What makes a better minibinder for ribonuclease VapC

The target is ribonuclease VapC from Rhodospirillales.

Target sequence: MSARIVDASVAVRWFFPEPGREEALGILRSASFLAAPDLIVPEVCNVAWKKVRLGQARPDQAMDISRRLRGFFADLAPSPTIAPRAVEIALEIGHPVYDCFYVALAEQRSLPLTTADRRLAARLAGTAYKGLVQPLGCQPLG

Starting binder sequence: QEDEEDERELDKLLAMNMLKNMLIAREYRGDDDDDDDRRRRYRIRSPKNFFEMIDEVAKLLPNIDREEIEEIMKEVLQ

Predicted starting complex, target first:
Amino acid sequence: MSARIVDASVAVRWFFPEPGREEALGILRSASFLAAPDLIVPEVCNVAWKKVRLGQARPDQAMDISRRLRGFFADLAPSPTIAPRAVEIALEIGHPVYDCFYVALAEQRSLPLTTADRRLAARLAGTAYKGLVQPLGCQPLG
Amino acid sequence: QEDEEDERELDKLLAMNMLKNMLIAREYRGDDDDDDDRRRRYRIRSPKNFFEMIDEVAKLLPNIDREEIEEIMKEVLQ
Repeated sequence: MSARIVDASVAVRWFFPEPGREEALGILRSASFLAAPDLIVPEVCNVAWKKVRLGQARPDQAMDISRRLRGFFADLAPSPTIAPRAVEIALEIGHPVYDCFYVALAEQRSLPLTTADRRLAARLAGTAYKGLVQPLGCQPLG
Repeated sequence: QEDEEDERELDKLLAMNMLKNMLIAREYRGDDDDDDDRRRRYRIRSPKNFFEMIDEVAKLLPNIDREEIEEIMKEVLQ
């Protein structure tokens, strides 16, 4: 693997014991260039916060994630530069716009998007964007 | 115990990725004397030397000592 976009579903698996964690860690071992929209930061922080509320993580773990997540990325693209295209894609395929920021960035950079979100991957498989998405090779899926 | 070992492994992967990312940025700044416009696009700050790169990782990841970071840097440079 070389350069790619990853989304919050992949990044969450770096920090938490979700199904597919080893495949997500494999991206860190092999990728030469990781990118994402900068909105990945609040997305992952919100997941960490929810896990603390559920007793599945400690507050200091969530704080560590907030400080460290950006270090994995060579490029955190400013979301305002992505937003117009992300909205067009969301309207076109009838899908929530947050995920479409990742699709739009992958299109803009001509890089594959790796996601552990099977619903997103399935939605994209029936669209012009199917060639951009590479589902994370995790089994079983949760 | 097991959770702490997992966190240390992730911290080592983070250190590795940070160092790779900083090396990529360093090389872009050092190779373009014949195009000022390209140099301006790629040069925001002075390139970090290896000590500064290791120091930045050490400040973020206090559970990895500098000797481990230096070993990771050697692996990245190979």

All structures here are computed, as is every verdict on whether a mutation strengthens, weakens or preserves binding; nothing is measured.

With the starting binder as the reference, what happens on mutating its aspartate 6 to glycine, leucine 10 to phenylalanine and asparagine 17 to histidine?

Result: Predicted affinity is about the same, so the reference stays. Phe10 keeps the leucine's contacts with target Trp14, Phe15 and Phe72 and also reaches Leu25 and Leu28. His17 preserves a hydrogen bond to the backbone of target Leu28 and adds contact with Leu34 and Phe72, while Gly6 gives up a faint touch on target Arg21. More contact does not necessarily improve the prediction.

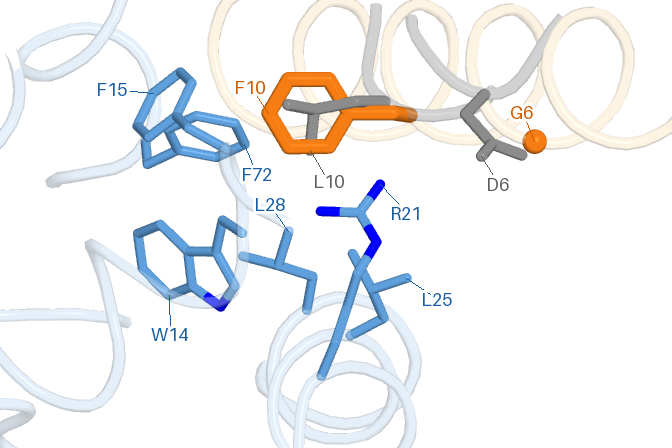
Leucine 10 to phenylalanine and aspartate 6 to glycine near target Trp14, Phe15, Arg21 and Phe72, with old side chains gray, new ones orange and target residues blue. Throughout, dashed lines are the polar contacts of just the one model drawn; the description keeps to bonds found in a majority of the models.

What about isoleucine 24 to arginine, in the binder's first helix?

Result: This variant is predicted to bind better and becomes the reference. The isoleucine only grazes target Ser32, whereas arginine hydrogen-bonds to its backbone and lies against Phe33. Binder Met16 also gains contact with target Arg29. A long side chain with a polar tip probably suits this site, where both backbone and an aromatic ring are within reach.

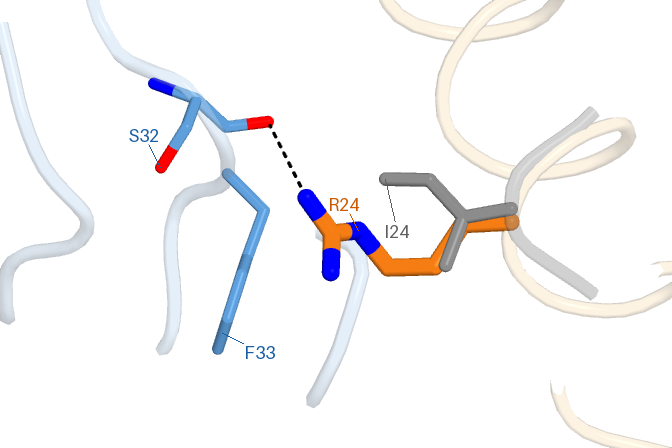
Isoleucine 24 to arginine, beside target Ser32 and Phe33.

How does the binder respond to changing leucine 60, in its third helix, to glutamate?

Result: The modelled interaction is about as strong as before, and the mutation is not kept. Leucine rests against target Arg67 and Arg68; glutamate, despite its complementary charge, finds no steady partner. Binder Arg24 also loses its hydrogen bond to target Ser32, suggesting that neither contact is essential.

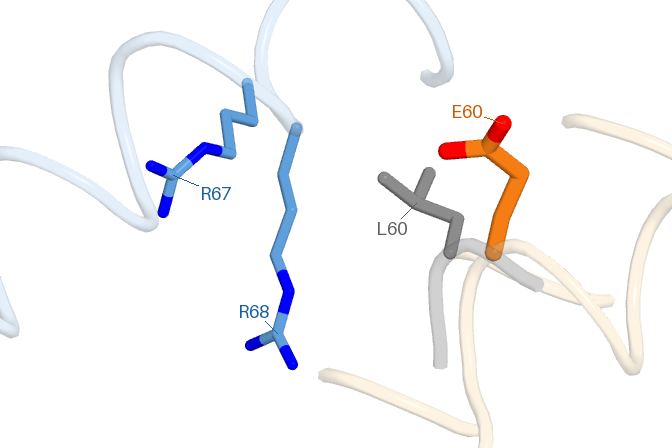
Leucine 60 to glutamate, near target Arg67 and Arg68.

Suppose the binder's aspartate 11 goes to tyrosine, arginine 24 to lysine and leucine 61 to isoleucine. What follows?

Result: Predicted affinity decreases, and the reference stands. Tyr11 touches and hydrogen-bonds to target Arg68, but cannot replace the aspartate's salt bridge. Ile61 loses contact with that same arginine, and Lys24 merely brushes target Phe33. Binder Leu13, Met16 and Asn21 lose contacts too, so the blame cannot be placed on one mutation.

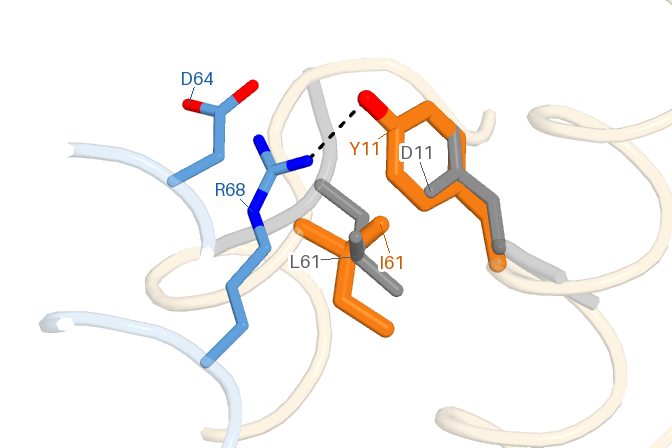
Aspartate 11 to tyrosine and leucine 61 to isoleucine, with target Asp64 and Arg68.

What comes of mutating binder aspartate 11 to phenylalanine, leucine 14 to isoleucine and leucine 61 to aspartate?

Result: The variant is expected to be a much weaker binder and is dropped. In the reference, all three positions meet target Arg68, and Leu14 also covers Gly71 and Phe72. The variant cannot be placed on the target with confidence, so its contacts are unknown. Disturbing several partners of Arg68 at once may be the cause.

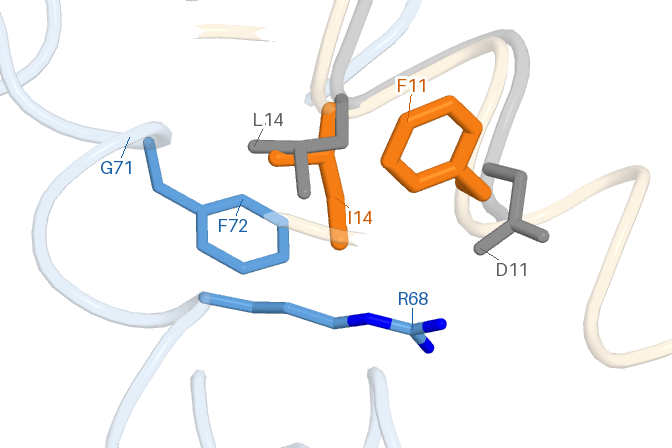
Leucine 14 to isoleucine and aspartate 11 to phenylalanine, with target Arg68, Gly71 and Phe72.

How does the binder fare with asparagine 17 changed to arginine and tyrosine 42 to lysine?

Result: The modelled interaction gets stronger, and both mutations enter the reference. Arg17 keeps the hydrogen bond to the backbone of target Leu28, adds another to that of Ala31, and lies along Leu28, Leu34 and Phe72. Arginine can offer its stem to nonpolar groups and its tip to backbone carbonyls. That plausibly outweighs binder Leu13 losing touch with target Leu25. Loop position 42 has no steady target contact before or after, though its share is not tested separately.

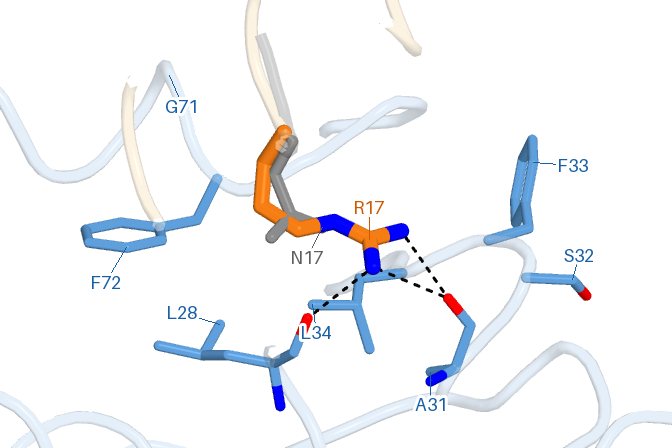
Asparagine 17 to arginine, among target Leu28, Ala31, Leu34 and Phe72.

What if binder leucine 14 becomes tryptophan, arginine 17 histidine and arginine 24 alanine?

Result: The combination is computed to be unfavorable and is set aside. Trp14 retains the leucine's contacts and adds a hydrogen bond to the backbone of target Arg68. However, His17 loses the bond to target Ala31, Ala24 reaches neither Ser32 nor Phe33, and binder Leu60 parts from target Arg67. Losing the two arginines is a likely cost, leaving tryptophan's own effect unclear.

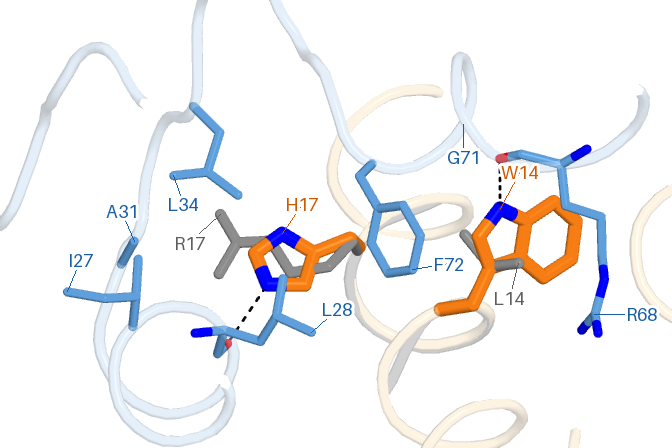
Arginine 17 to histidine and leucine 14 to tryptophan, with target Leu28, Ala31, Arg68 and Phe72.

What is the effect of taking binder leucine 10 to tryptophan and leucine 61 to aspartate?

Result: Predicted affinity falls sharply, so neither is kept. Trp10 still meets target Trp14, Phe15 and Phe72 and gains a hydrogen bond to the Trp14 backbone. Asp61 trades nonpolar contact with target Arg68 for a salt bridge. The only other loss is between binder Leu60 and target Arg67, so the contacts do not explain a drop this large.

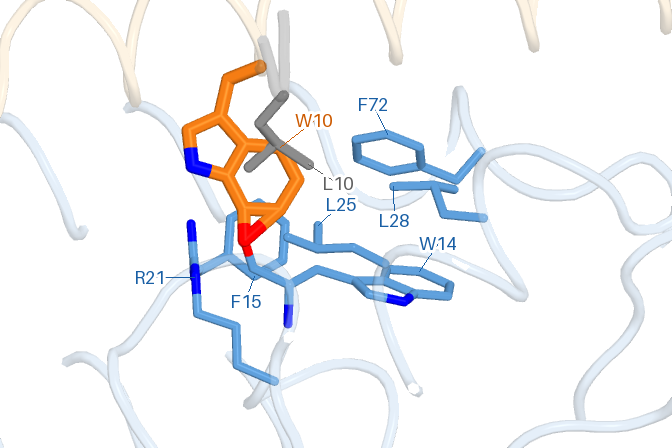
Leucine 10 to tryptophan, among target Trp14, Phe15, Leu28 and Phe72.

Where do aspartate 6 to phenylalanine, aspartate 11 to arginine and leucine 60 to tyrosine leave the binder?

Result: It is predicted to bind worse, and the reference holds. Phe6 settles against target Arg21 and Leu25, and Tyr60 hydrogen-bonds to the backbone of target Arg67. But Arg11 replaces the salt bridge to target Arg68 with a glancing contact between like charges. Binder Glu7 picks up a bridge to Arg68, while binder Leu61 loses that residue and binder Arg24 loses its hydrogen bond. The charge reversal is a plausible culprit.

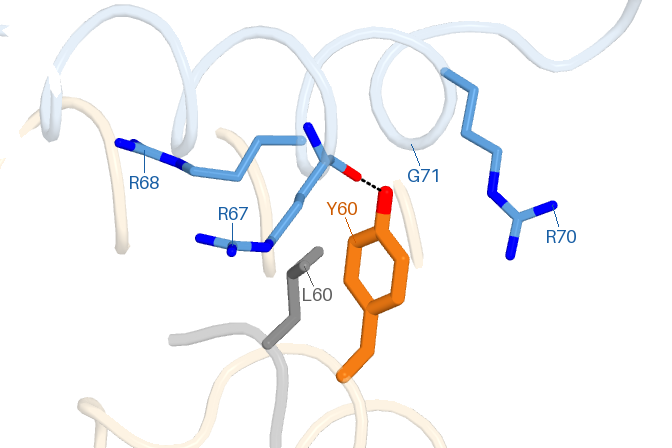
Leucine 60 to tyrosine, near target Arg67, Arg68, Arg70 and Gly71.

What does asparagine 63 to glutamate do, in a binder loop?

Result: Predicted binding is essentially unchanged, and the mutation is left out. Asparagine has no steady target contact, while glutamate forms a salt bridge with target Arg68. That arginine already pairs with binder Asp11, so another acid may add little.

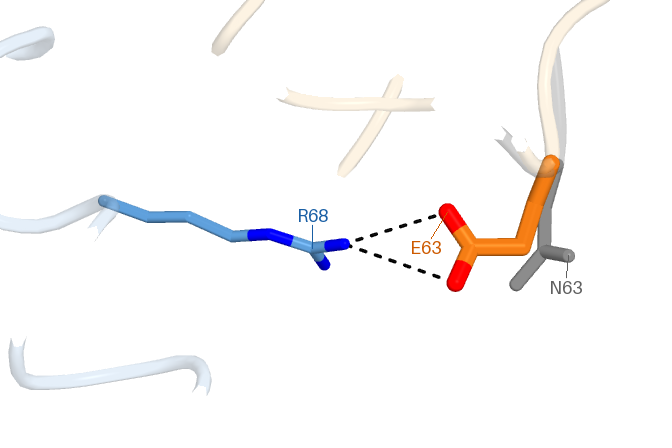
Asparagine 63 to glutamate, beside target Arg68.

How about binder leucine 13 to alanine together with arginine 24 to glutamine?

Result: The modelled interaction gets far weaker, and the variant is discarded. Ala13 still touches target Leu28 but no longer reaches Arg29. Gln24 only skims target Ser32, Phe33 and Ala74, without the arginine's hydrogen bond. Both side chains are shorter, and thinner coverage of this stretch of the target may account for the loss.

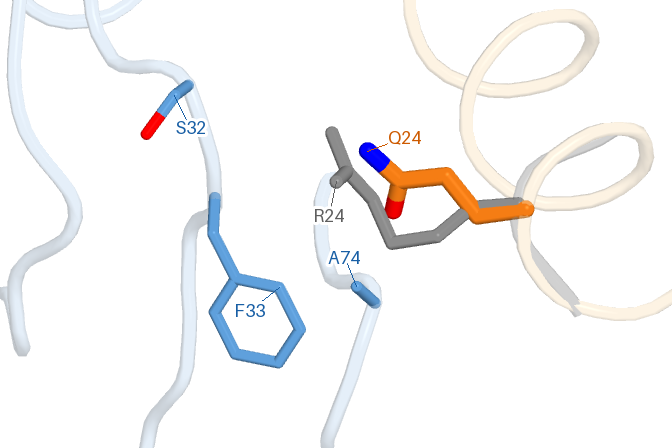
Arginine 24 to glutamine, near target Ser32, Phe33 and Ala74.

What happens when binder leucine 10 to tryptophan is paired with aspartate 11 to glutamine?

Result: This variant is expected to be a far weaker binder and is not adopted. Trp10 keeps target Phe15 and Phe72 but exchanges Trp14 for Arg68, and neutral Gln11 loses the salt bridge to Arg68. Binder Glu9 also comes close to target Glu22, a like charge. Both Trp10 variants fare badly, hinting that the side chain is too bulky here, though each carries another mutation.

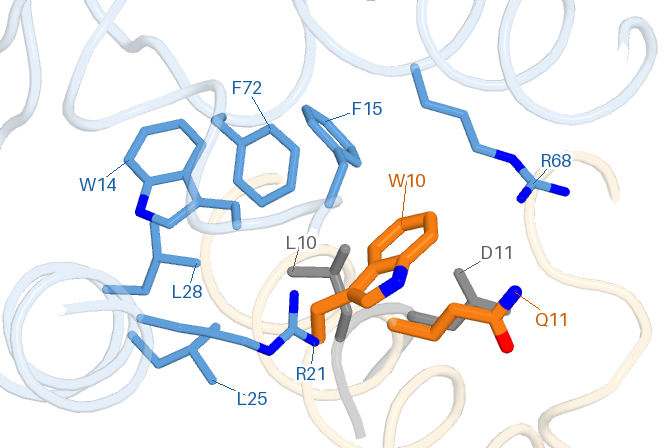
Leucine 10 to tryptophan and aspartate 11 to glutamine, with target Trp14, Phe15, Arg68 and Phe72.

What follows from mutating the binder's glutamate 2 to leucine, serine 46 to arginine and glutamate 68 to aspartate?

Result: Predicted affinity increases, and all three join the reference. Glu2, in the binder's N-terminal loop, has no steady target contact, but Leu2 nestles against target Phe15, Phe16, Pro17 and Arg21. Covering this largely nonpolar patch is the likeliest source of the gain. Binder positions 46 and 68 make no steady target contact in either form, although indirect effects remain possible.

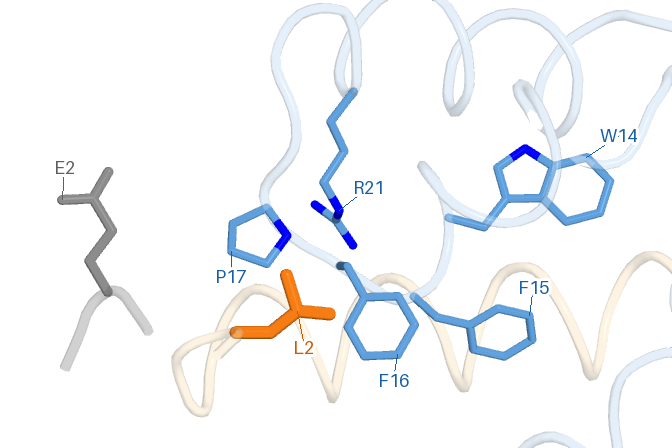
Glutamate 2 to leucine by target Phe15, Phe16, Pro17 and Arg21, with the old binder laid onto the new pose.

What if binder leucine 2 goes to phenylalanine, aspartate 6 to isoleucine and glutamate 9 to arginine?

Result: The set is computed to be unfavorable, leaving the reference in place. Phe2 leaves the patch that leucine covers, and Ile6, like aspartate, scarcely reaches target Arg21. Arg9 bridges to target Glu22 but puts a positive charge beside target Arg29, the glutamate's salt-bridge partner. Added contacts from binder Leu13 and Met16 apparently do not compensate.

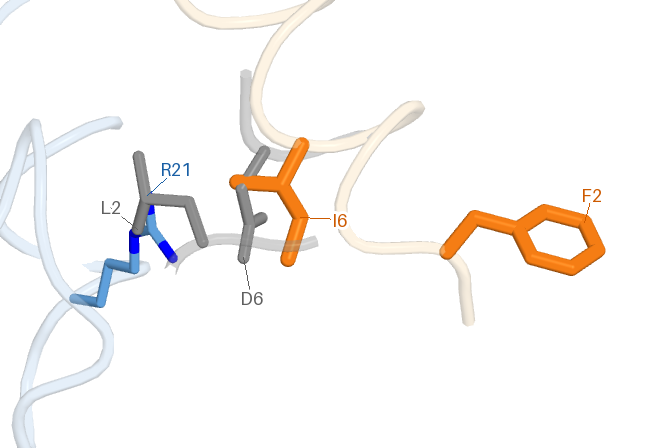
Leucine 2 to phenylalanine and aspartate 6 to isoleucine near target Arg21, with the old binder laid onto the new pose.

How do binder leucine 10 to glutamine, leucine 60 to phenylalanine and proline 62 to arginine play out?

Result: The variant is predicted to bind much worse and is dropped. Polar Gln10 keeps only Phe15 of the target's aromatic cluster, and Phe60 makes just fleeting contacts where leucine lies against target Arg67 and Arg68. Arg62 gains a salt bridge to target Asp64 but sits near both of those arginines. Binder Leu2 also loses target Phe15 and Pro17. Poorer nonpolar contact and charge repulsion may both contribute.

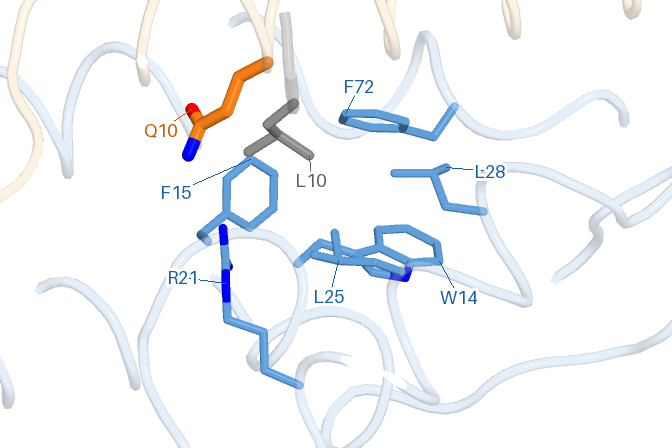
Leucine 10 to glutamine, among target Trp14, Phe15, Leu28 and Phe72.

What does binder leucine 2 to phenylalanine do on its own?

Result: Predicted affinity decreases, so leucine stays. Phe2 touches target Phe15 and Arg21 but not Phe16 or Pro17, and binder Leu60 loses a backbone hydrogen bond to target Arg68. Both Phe2 variants cover less of the patch, suggesting that branched leucine fits it better than a flat ring.

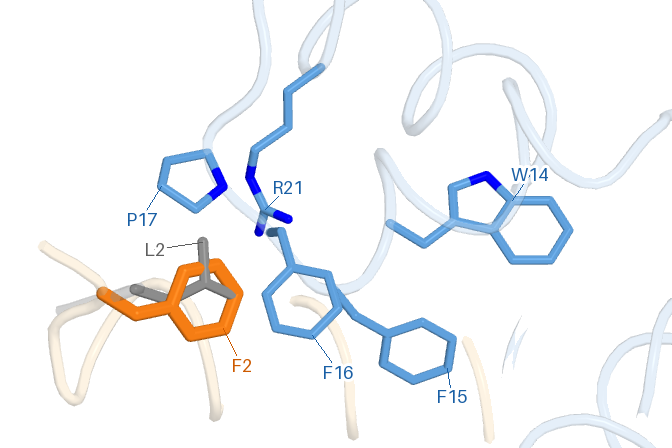
Leucine 2 to phenylalanine, by target Phe15, Phe16, Pro17 and Arg21.

The best design carries Leu2, Arg17, Arg24, Lys42, Arg46 and Asp68. It is predicted to bind far better than the starting binder, and its interface is modelled with confidence.

Final binder sequence: QLDEEDERELDKLLAMRMLKNMLRAREYRGDDDDDDDRRRRKRIRRPKNFFEMIDEVAKLLPNIDREDIEEIMKEVLQ

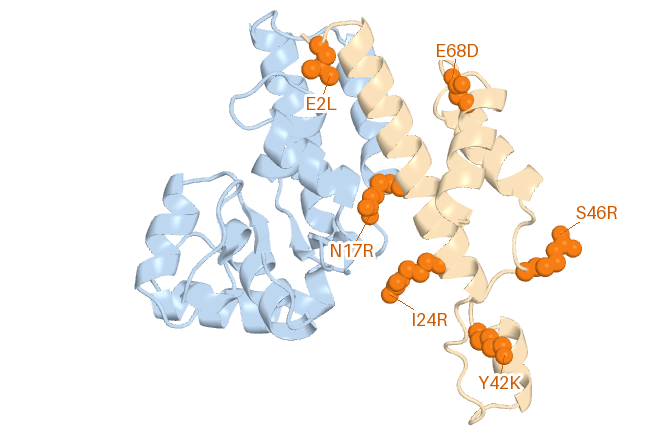
The final complex, with the target pale blue, the binder pale orange and side chains that differ from the start as orange spheres.

What does this target want from a binder? The predictions favor a first helix that lays nonpolar side chains along it: binder Leu10 against target Trp14, Phe15 and Phe72, Leu13 against Leu28 and Arg29, and Leu14 against Arg68, Gly71 and Phe72. Binder Leu2 extends this surface to the patch around target Phe16 and Pro17. Arginine is favored at binder position 17, where it bonds to the backbone of target Leu28 and Ala31, and at 24, where contact with target Phe33 persists in the final model although the Ser32 hydrogen bond does not. Acids at binder positions 9 and 11 pair with target Arg29 and Arg68. Binder Leu60 and Leu61 also rest on Arg68, though position 60 tolerates glutamate.

The predictions disfavor phenylalanine at binder position 2. With less certainty, since these mutations come in groups, they also argue against tryptophan or glutamine at 10, shorter side chains at 13, 17 and 24, losing the acid at 11, replacing Leu61, and placing positive charge beside the target's arginines.